Designing a minibinder against an AraC family transcriptional regulator

The target is an AraC family transcriptional regulator from the FCB group, or possibly one domain of it.

Target sequence: MSSLHELVETFRQDLPSPDPAWPPMVQETVAYLHHHLFDPDFSVATLRDTLRLHDHNVSSVFAACLGSGIRAYVNRRRVEAAQMLLRQTTASITEVALAVGYANVSTFTQAFRRATGLTPTTYRQAQKK

Starting binder: MSEYIQRMYRDPEFRRATRRRLGISDRELDEIIAEFRRSGAADPDDEDDALDAFFAFARRRLQ

Modelled complex:
Amino acid sequence: MSSLHELVETFRQDLPSPDPAWPPMVQETVAYLHHHLFDPDFSVATLRDTLRLHDHNVSSVFAACLGSGIRAYVNRRRVEAAQMLLRQTTASITEVALAVGYANVSTFTQAFRRATGLTPTTYRQAQKK
Amino acid sequence: MSEYIQRMYRDPEFRRATRRRLGISDRELDEIIAEFRRSGAADPDDEDDALDAFFAFARRRLQ
């Protein structure tokens, strides 16, 4: 049986490549995010430092291209990965939360319910029917 | 509204990407921005929250 880490890595590798029509700084931002979105210490500040985007409006142009801001994008992808883990494993809700980059289950449950309308436990049970 | 957010609305790259995503003209973008400002939405502390609010407003306006 694949570990949570292996499943999360497969999810990350299957994320769509950046759209080549986007400005280069957005493409670079999406590529960076796809490598770091499950890091529990992810921050937009570190992203800006690493990509040397201090004097750019990367967040606004990102949102114009993607339809949502950078943190909303990260949360959406983390919740999508969590949905996959809830369907494919019997891991505890806490283990799932940590695997997709949340520091604690309370934060994860709030983000999950905001995105899906269901708690993680209810979501998993709904998948069994 | 913060000075940062006001400069953002004038940024050519932001405007071009937004027009392309929403399928609208510059004039229609100006109208949406003006309507969003008049809605009285308080500026959220978080830039991403402000951007999400703007695009949610724009989607409803264009339906």

The structures here are computed rather than measured, so every effect on binding is a prediction.

1. Q: The starting binder is our first template. Its loop residue D46 forms a salt bridge with target R71, and its R59, in helix 4, grazes target G67. What's the likely effect of D46S with R59Y? A: Likely a loss in binding, so the template stays. The variant has no reliable placement on the target. Removing the charge that pairs with R71 may be responsible, but either substitution could contribute.

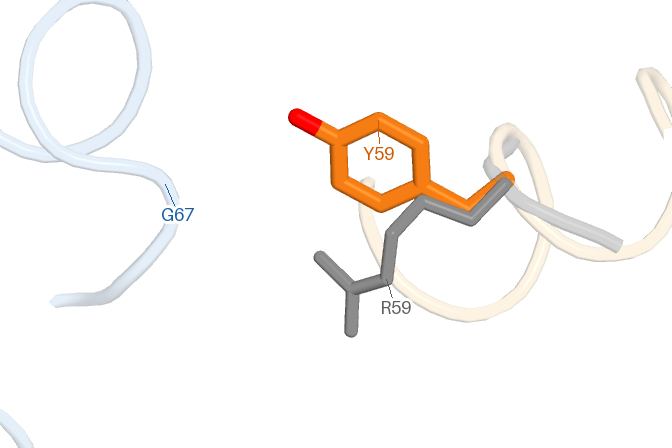
R59Y near target G67, overlaid on the template's pose, with the old side chain gray, the new one orange and target residues blue. The close-ups each come from a single predicted structure, whose polar contacts are dashed; only those that persist from model to model count as bonds in the text.

2. Q: Binder L51, in helix 4, rests against target S59, S60 and A63. Suppose L51V were present. Would this become a poorer binder? A: No, a better one by prediction, and it becomes the template. V51 keeps only the S59 contact. Elsewhere, binder Y4 replaces M8 against target S60 and binder D46 pairs with target R48, while the binder's D11 and F14 let go of target N57 and A64, respectively. A shorter side chain may let the helix sit more comfortably against these small residues.

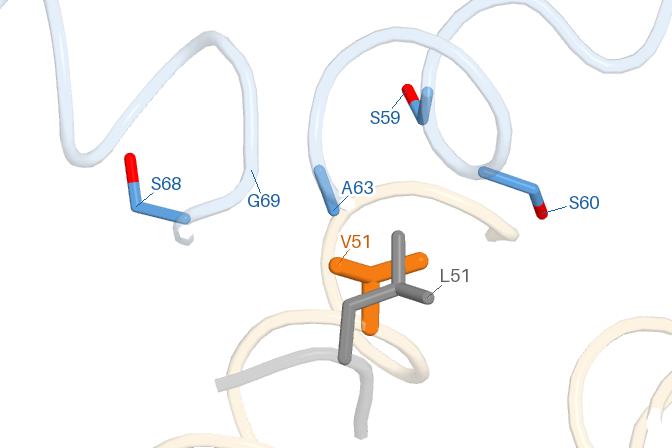
L51V beside target S59, S60 and A63.

3. Q: Binder D46 and E47 pair with target R48, D48 hydrogen-bonds to target S59 and the backbone of I70 and R71, and D52 bonds to the backbone of target G69. Quick sanity check on D46L, E47R, D48E and D52E: gain, loss, or wash? A: A large predicted loss, with no dependable pose. Removing acids and adding an arginine near target arginines is probably unfavorable, and the longer glutamates may overshoot their backbone partners. These effects cannot be separated here.

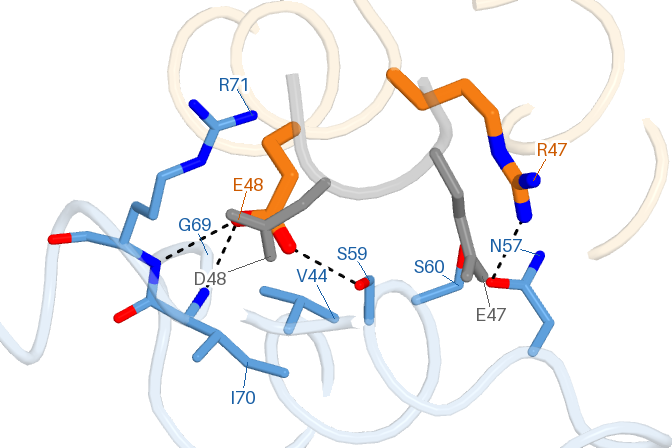
D48E and E47R near target N57, S59, I70 and R71.

4. Q: Binder Y4, in helix 1, leans on target S60, while binder D52 lies against target G69 and bonds to its backbone. What's the likely effect of Y4V with D52T? A: Likely a gain, and both are carried forward. T52 preserves the backbone bond, suggesting that this position needs no charge. V4 makes no lasting contact, but binder M8 returns to target S60 and binder E13 meets target P23 and V61. The binder's D46 loses target R48, and its E47 loses backbone bonds to target S59 and S60. Neither substitution can take sole credit.

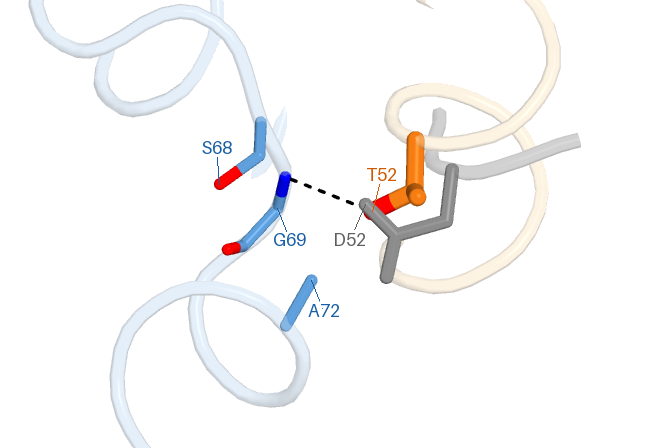
D52T beside target S68, G69 and A72.

5. Q: Binder M8 sits in a loop and touches target S60. Suppose M8F were present. Would binding be poorer? A: Yes, much poorer in the prediction, and the template is unchanged. F8 finds no steady partner. Binder R7 reaches target N57, but helix 2 loses the contacts of E13 with target P23 and V61 and of A17 with target A64. In this template, the rigid ring may shift how helix 2 meets the target.

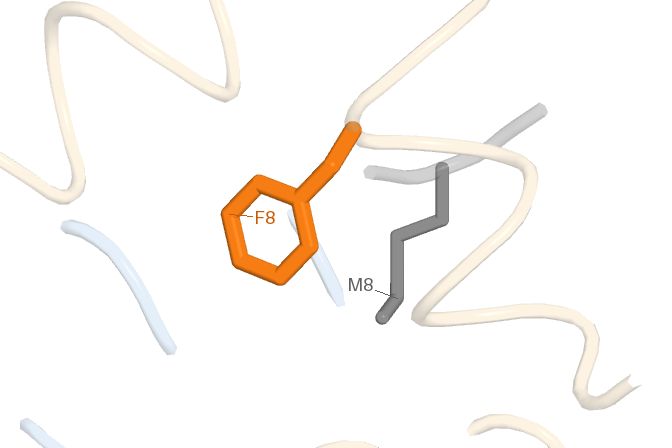
M8F, with the old binder overlaid on the new pose and no target residue near enough to draw.

6. Q: Binder D46 pairs with target R71, while E47, in helix 4, pairs with target R48 and touches S59. Quick sanity check on D46T with E47M: gain, loss, or wash? A: A large predicted loss, and no convincing bound arrangement emerges. Both replacements are neutral, so the binder probably gives up attraction to this arginine-bearing surface.

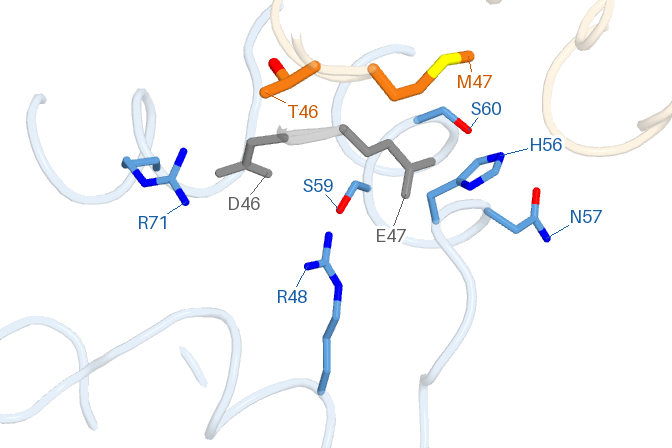
E47M and D46T near target R48, S59 and R71.

7. Q: Binder E47 still has its salt bridge to target R48 and its contact with S59. What's the likely effect of E47Q alone? A: Likely a large loss, with the binder's placement left uncertain. Glutamine is nearly the same size and shape as glutamate, which points to negative charge as the useful property here.

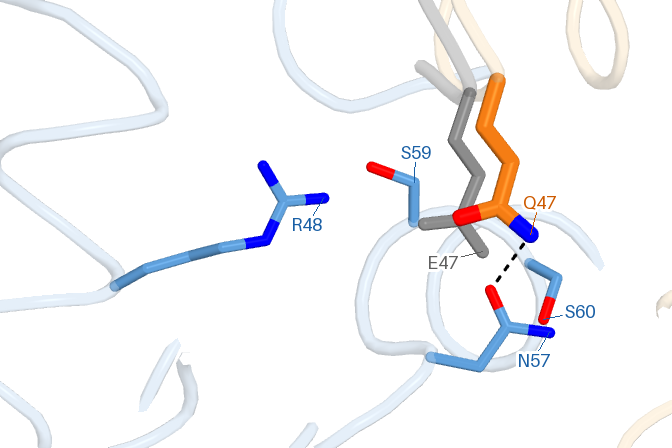
E47Q near target R48, N57, S59 and S60.

8. Q: Binder D48 nestles among target V44, S59, G69 and I70, bonds to S59 and the backbone of I70 and R71, and pairs with R71's charge. Binder F55 covers target A63, A64 and G67. Suppose D48G and F55V were present. Would this be a poorer binder? A: Yes, a far poorer one is predicted, with no trustworthy pose. Glycine removes the carboxylate and can loosen a helix, while valine offers less surface than the ring. Either could account for the loss.

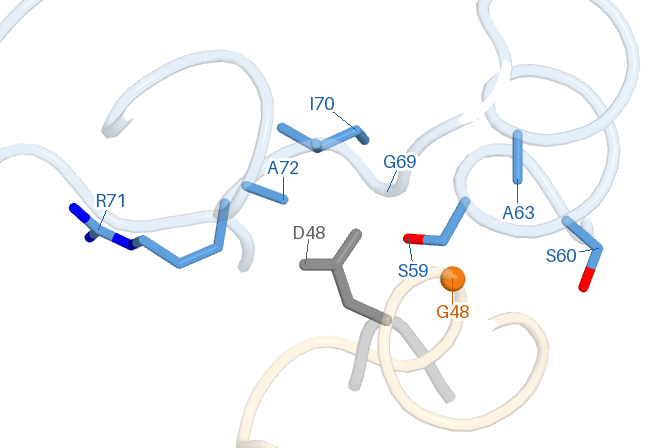
D48G near target S59, G69, I70 and R71.

9. Q: Binder D11 bonds to target N57. In helix 2, E13 touches target P23 and V61, F14 touches target S60, and R21 bonds to the backbone of target C65 while lying along L66 and G67. Quick sanity check on D11N, E13Q, F14D and R21Y: gain, loss, or wash? A: A predicted loss, so none is kept. N11 and Q13 have no steady contacts, D14 only skims the target, and binder A17 leaves target A64. Y21 spreads over target A64 through G67 without the backbone bond, which apparently cannot offset the other losses.

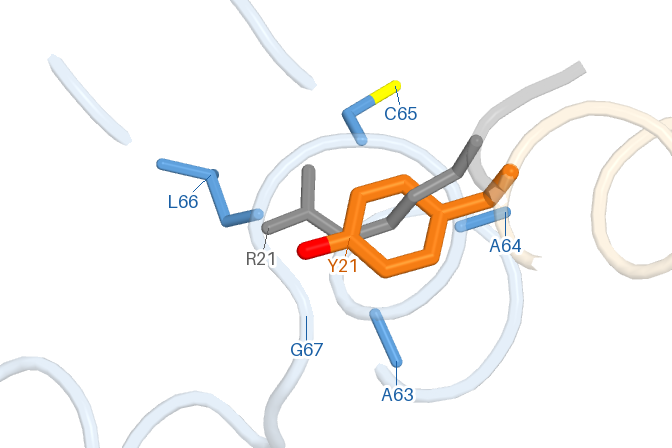
R21Y beside target A64, C65, L66 and G67.

10. Q: Binder E13 rests on target P23 and V61, and binder D48 holds target S59, I70 and R71 through hydrogen bonds. What's the likely effect of E13D with D48H? A: Likely a large loss, and the complex cannot be placed with confidence. Histidine is bulkier than aspartate and lacks its negative charge, making it the chief suspect, though the shorter reach of D13 may also matter.

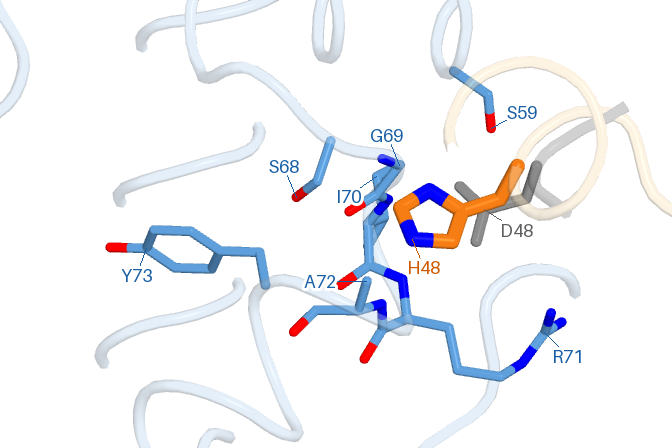
D48H, overlaid on the template's pose, near target S59, G69, I70 and R71.

11. Q: Binder D48 combines packing against target V44 and I70 with hydrogen bonds and a salt bridge to R71. Suppose D48M alone were present. Would the binder be poorer? A: Yes, far poorer by prediction, and it settles into no clear pose. Methionine can supply hydrophobic packing, but it cannot replace a carboxylate as a partner for backbone NH groups and arginine. This site probably depends on those polar interactions.

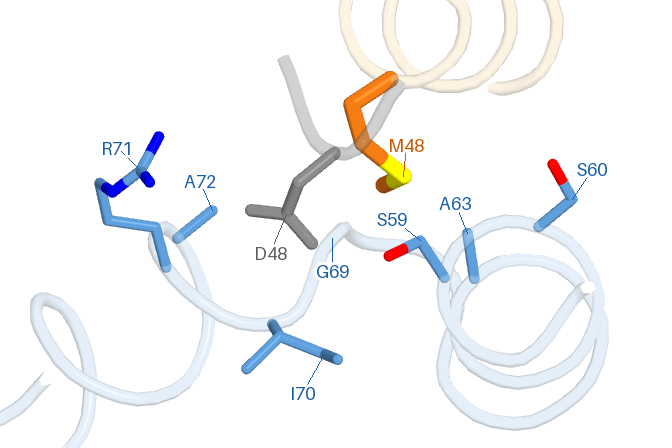
D48M near target S59, G69, I70 and R71.

12. Q: Binder R21 bonds to the backbone of target C65 and lies against L66 and G67, where a target helix ends. Quick sanity check on R21K: gain, loss, or wash? A: A large predicted loss, with no reliable docking. Lysine keeps the charge, so shape and hydrogen bonding probably matter. Arginine's flat tip can both lie on the surface and bond to the carbonyls exposed at a helix end. The flat Y21 of step 9 also keeps contact here, though in a poorer design.

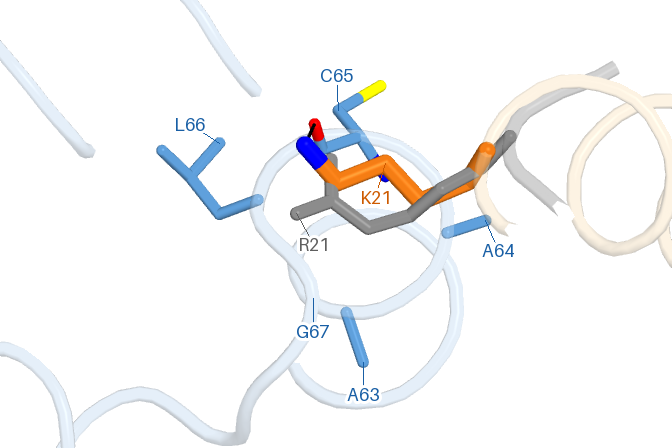
R21K beside target C65, L66 and G67.

13. Q: Binder D48 sits against target S59 and G69, bonding to the backbone of I70 and R71. What's the likely effect of D48Y? A: Likely a large loss, again without a credible pose. Tyrosine can hydrogen-bond, but it is neutral and much larger. Every replacement here, including the glutamate in step 3, is consistent with a need for a short acid, although only methionine and tyrosine are tested alone.

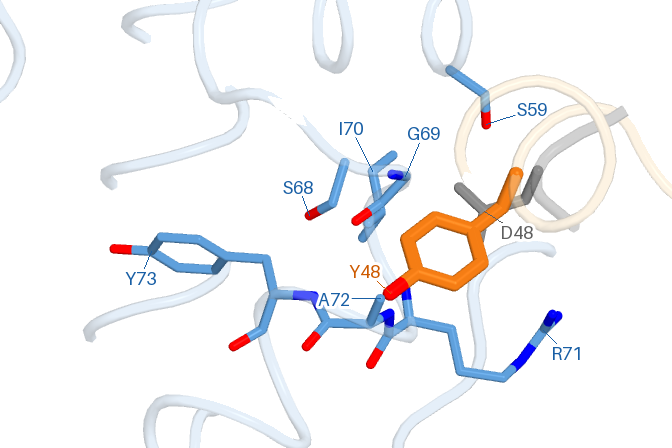
D48Y, overlaid on the template's pose, near target S59, G69, I70 and R71.

14. Q: Binder A17, in helix 2, touches target A64. Suppose A17L were present. Would this become a poorer binder? A: No, a much better one is predicted, and it becomes the template. L17 keeps A64 and extends to target P23 and C65, while binder E13 gives up P23. Leucine suits a helix and probably fills a hydrophobic patch that alanine leaves mostly uncovered.

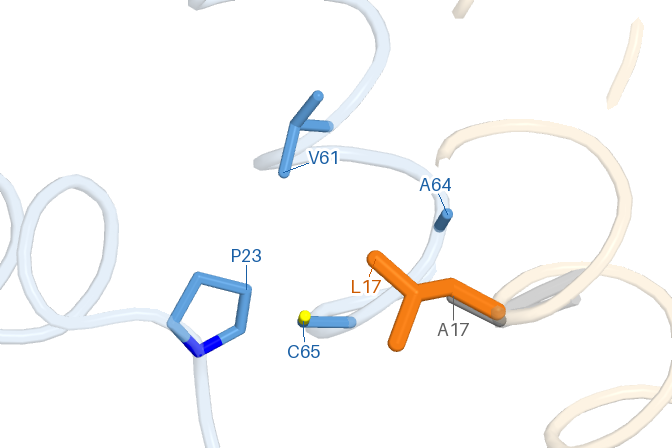
A17L among target P23, V61, A64 and C65.

15. Q: Binder I5 and D45 have no steady target contacts, M8 touches target S60, and E47 pairs with target R48 and touches S59. Quick sanity check on I5T, M8F, D45L and E47D: gain, loss, or wash? A: A predicted gain, and all four join the template. T5 and L45 make no steady contact, F8 rests on S60, and D47 merely brushes target N57. Binder R21 loses target L66. The contacts do not explain the gain. Still, the effect of M8F seems to depend on context, given step 5, and the R48 salt bridge appears dispensable here, where position 47 stays acidic.

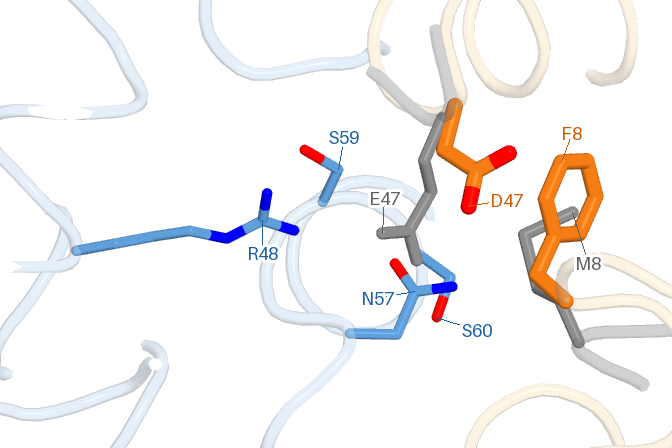
E47D and M8F near target R48, N57, S59 and S60.

16. Q: Binder D11 grazes target S60 and V61, E13 touches target V61, F14 touches target S60, and D46 pairs with target R71. What's the likely effect of D11N, E13Y, F14T and D46Q? A: Likely a large loss, so the template stands. N11 and Q46 have no lasting partners, and T14 stays on S60. Y13 moves to target P23, which binder L17 loses, while binder R21 adds contacts with target C65 and L66. The lost salt bridge and the displacement of L17 from P23 are both plausible causes.

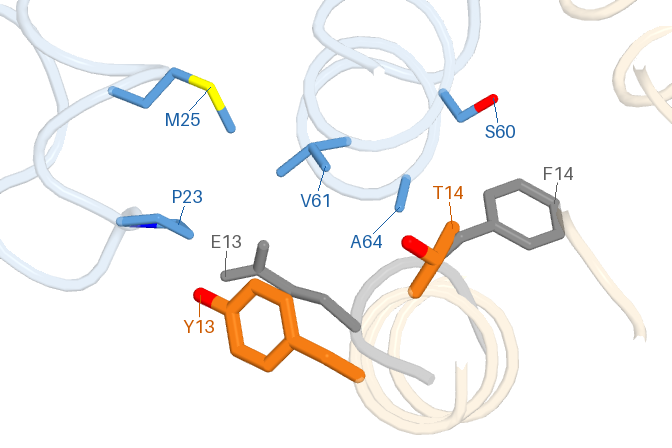
F14T and E13Y near target P23, S60, V61 and A64.

17. Q: Binder F8 and F14 rest on target S60, D49 pairs with target R71, and F55 covers target A63, A64 and G67. Suppose F8Y, F14T, D49E and F55M were present. Would binding be poorer? A: Yes, predictably on these models it is poorer, and none is kept. Y8 only skims target N57, T14 touches S60 and V61, and M55 retains just G67. Neither E49 nor binder D46 holds R71. The binder's E13 and L17 lose target V61 and A64, respectively, though its R21 regains target L66. Thinner packing and lost charge pairing probably share the blame.

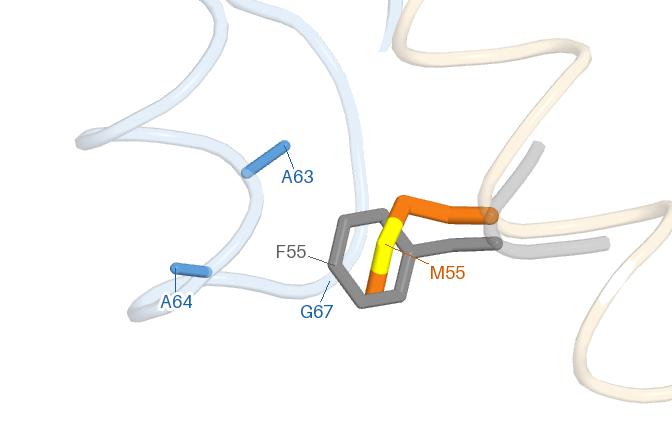
F55M beside target A63, A64 and G67.

18. Q: Binder F14 lies on target S60, and binder D46 pairs with target R71. Quick sanity check on F14W with D46W: gain, loss, or wash? A: A predicted loss, and the template stays. W14 still touches only S60, while W46 glances off target R48, N57 and S59. The binder's L17 gains target C65 and its R21 gains target L66, but its E13 loses target V61. The added bulk seems not to repay the missing salt bridge, though neither substitution is isolated.

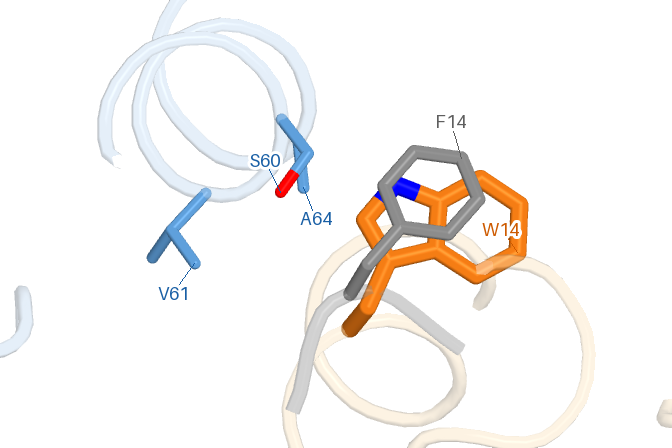
F14W near target S60, V61 and A64.

The best design overall comes from step 15 and carries Y4V, I5T, M8F, A17L, D45L, E47D, L51V and D52T. It is predicted to bind far better than the starting binder, with a confidently modeled interface.

Final binder: MSEVTQRFYRDPEFRRLTRRRLGISDRELDEIIAEFRRSGAADPLDDDDAVTAFFAFARRRLQ

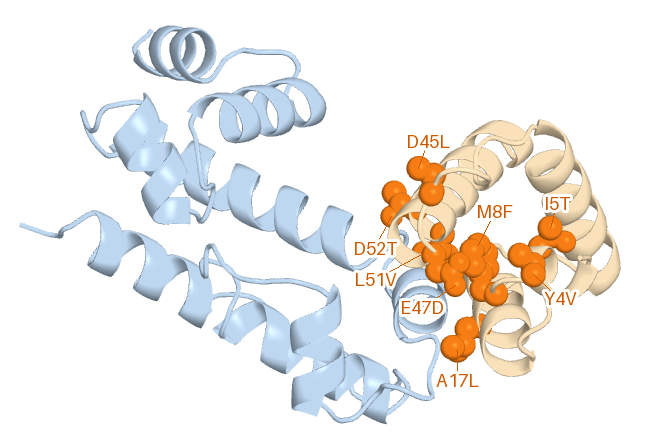
The final complex, with the target pale blue, the binder pale orange and side chains that differ from the start as orange spheres.

What does this target want from a binder? The predictions favor a short acid at binder position 48, bonding to target S59 and the backbone of I70 and R71. Binder D46 and D49 also pair with target R71, though neither is tested alone. Position 47 appears to want an acid too, even without a salt bridge.

Over the small target residues S59, S60, A63 and A64, the predictions favor fitted hydrophobic side chains: valine rather than leucine at binder position 51, and leucine rather than alanine at 17, where it also reaches target P23. Binder F55 and F14 add packing, and no variant replacing them improves on its template. The target backbone offers further holds, at C65 for binder R21, at G69 for T52 and at G67 for R59.

The predictions argue against neutralizing the acids at binder positions 46 to 48, putting a larger side chain at 48, or treating lysine as a stand-in for R21. They support phenylalanine at position 8 only alongside other substitutions, so it is best judged in the template that will carry it.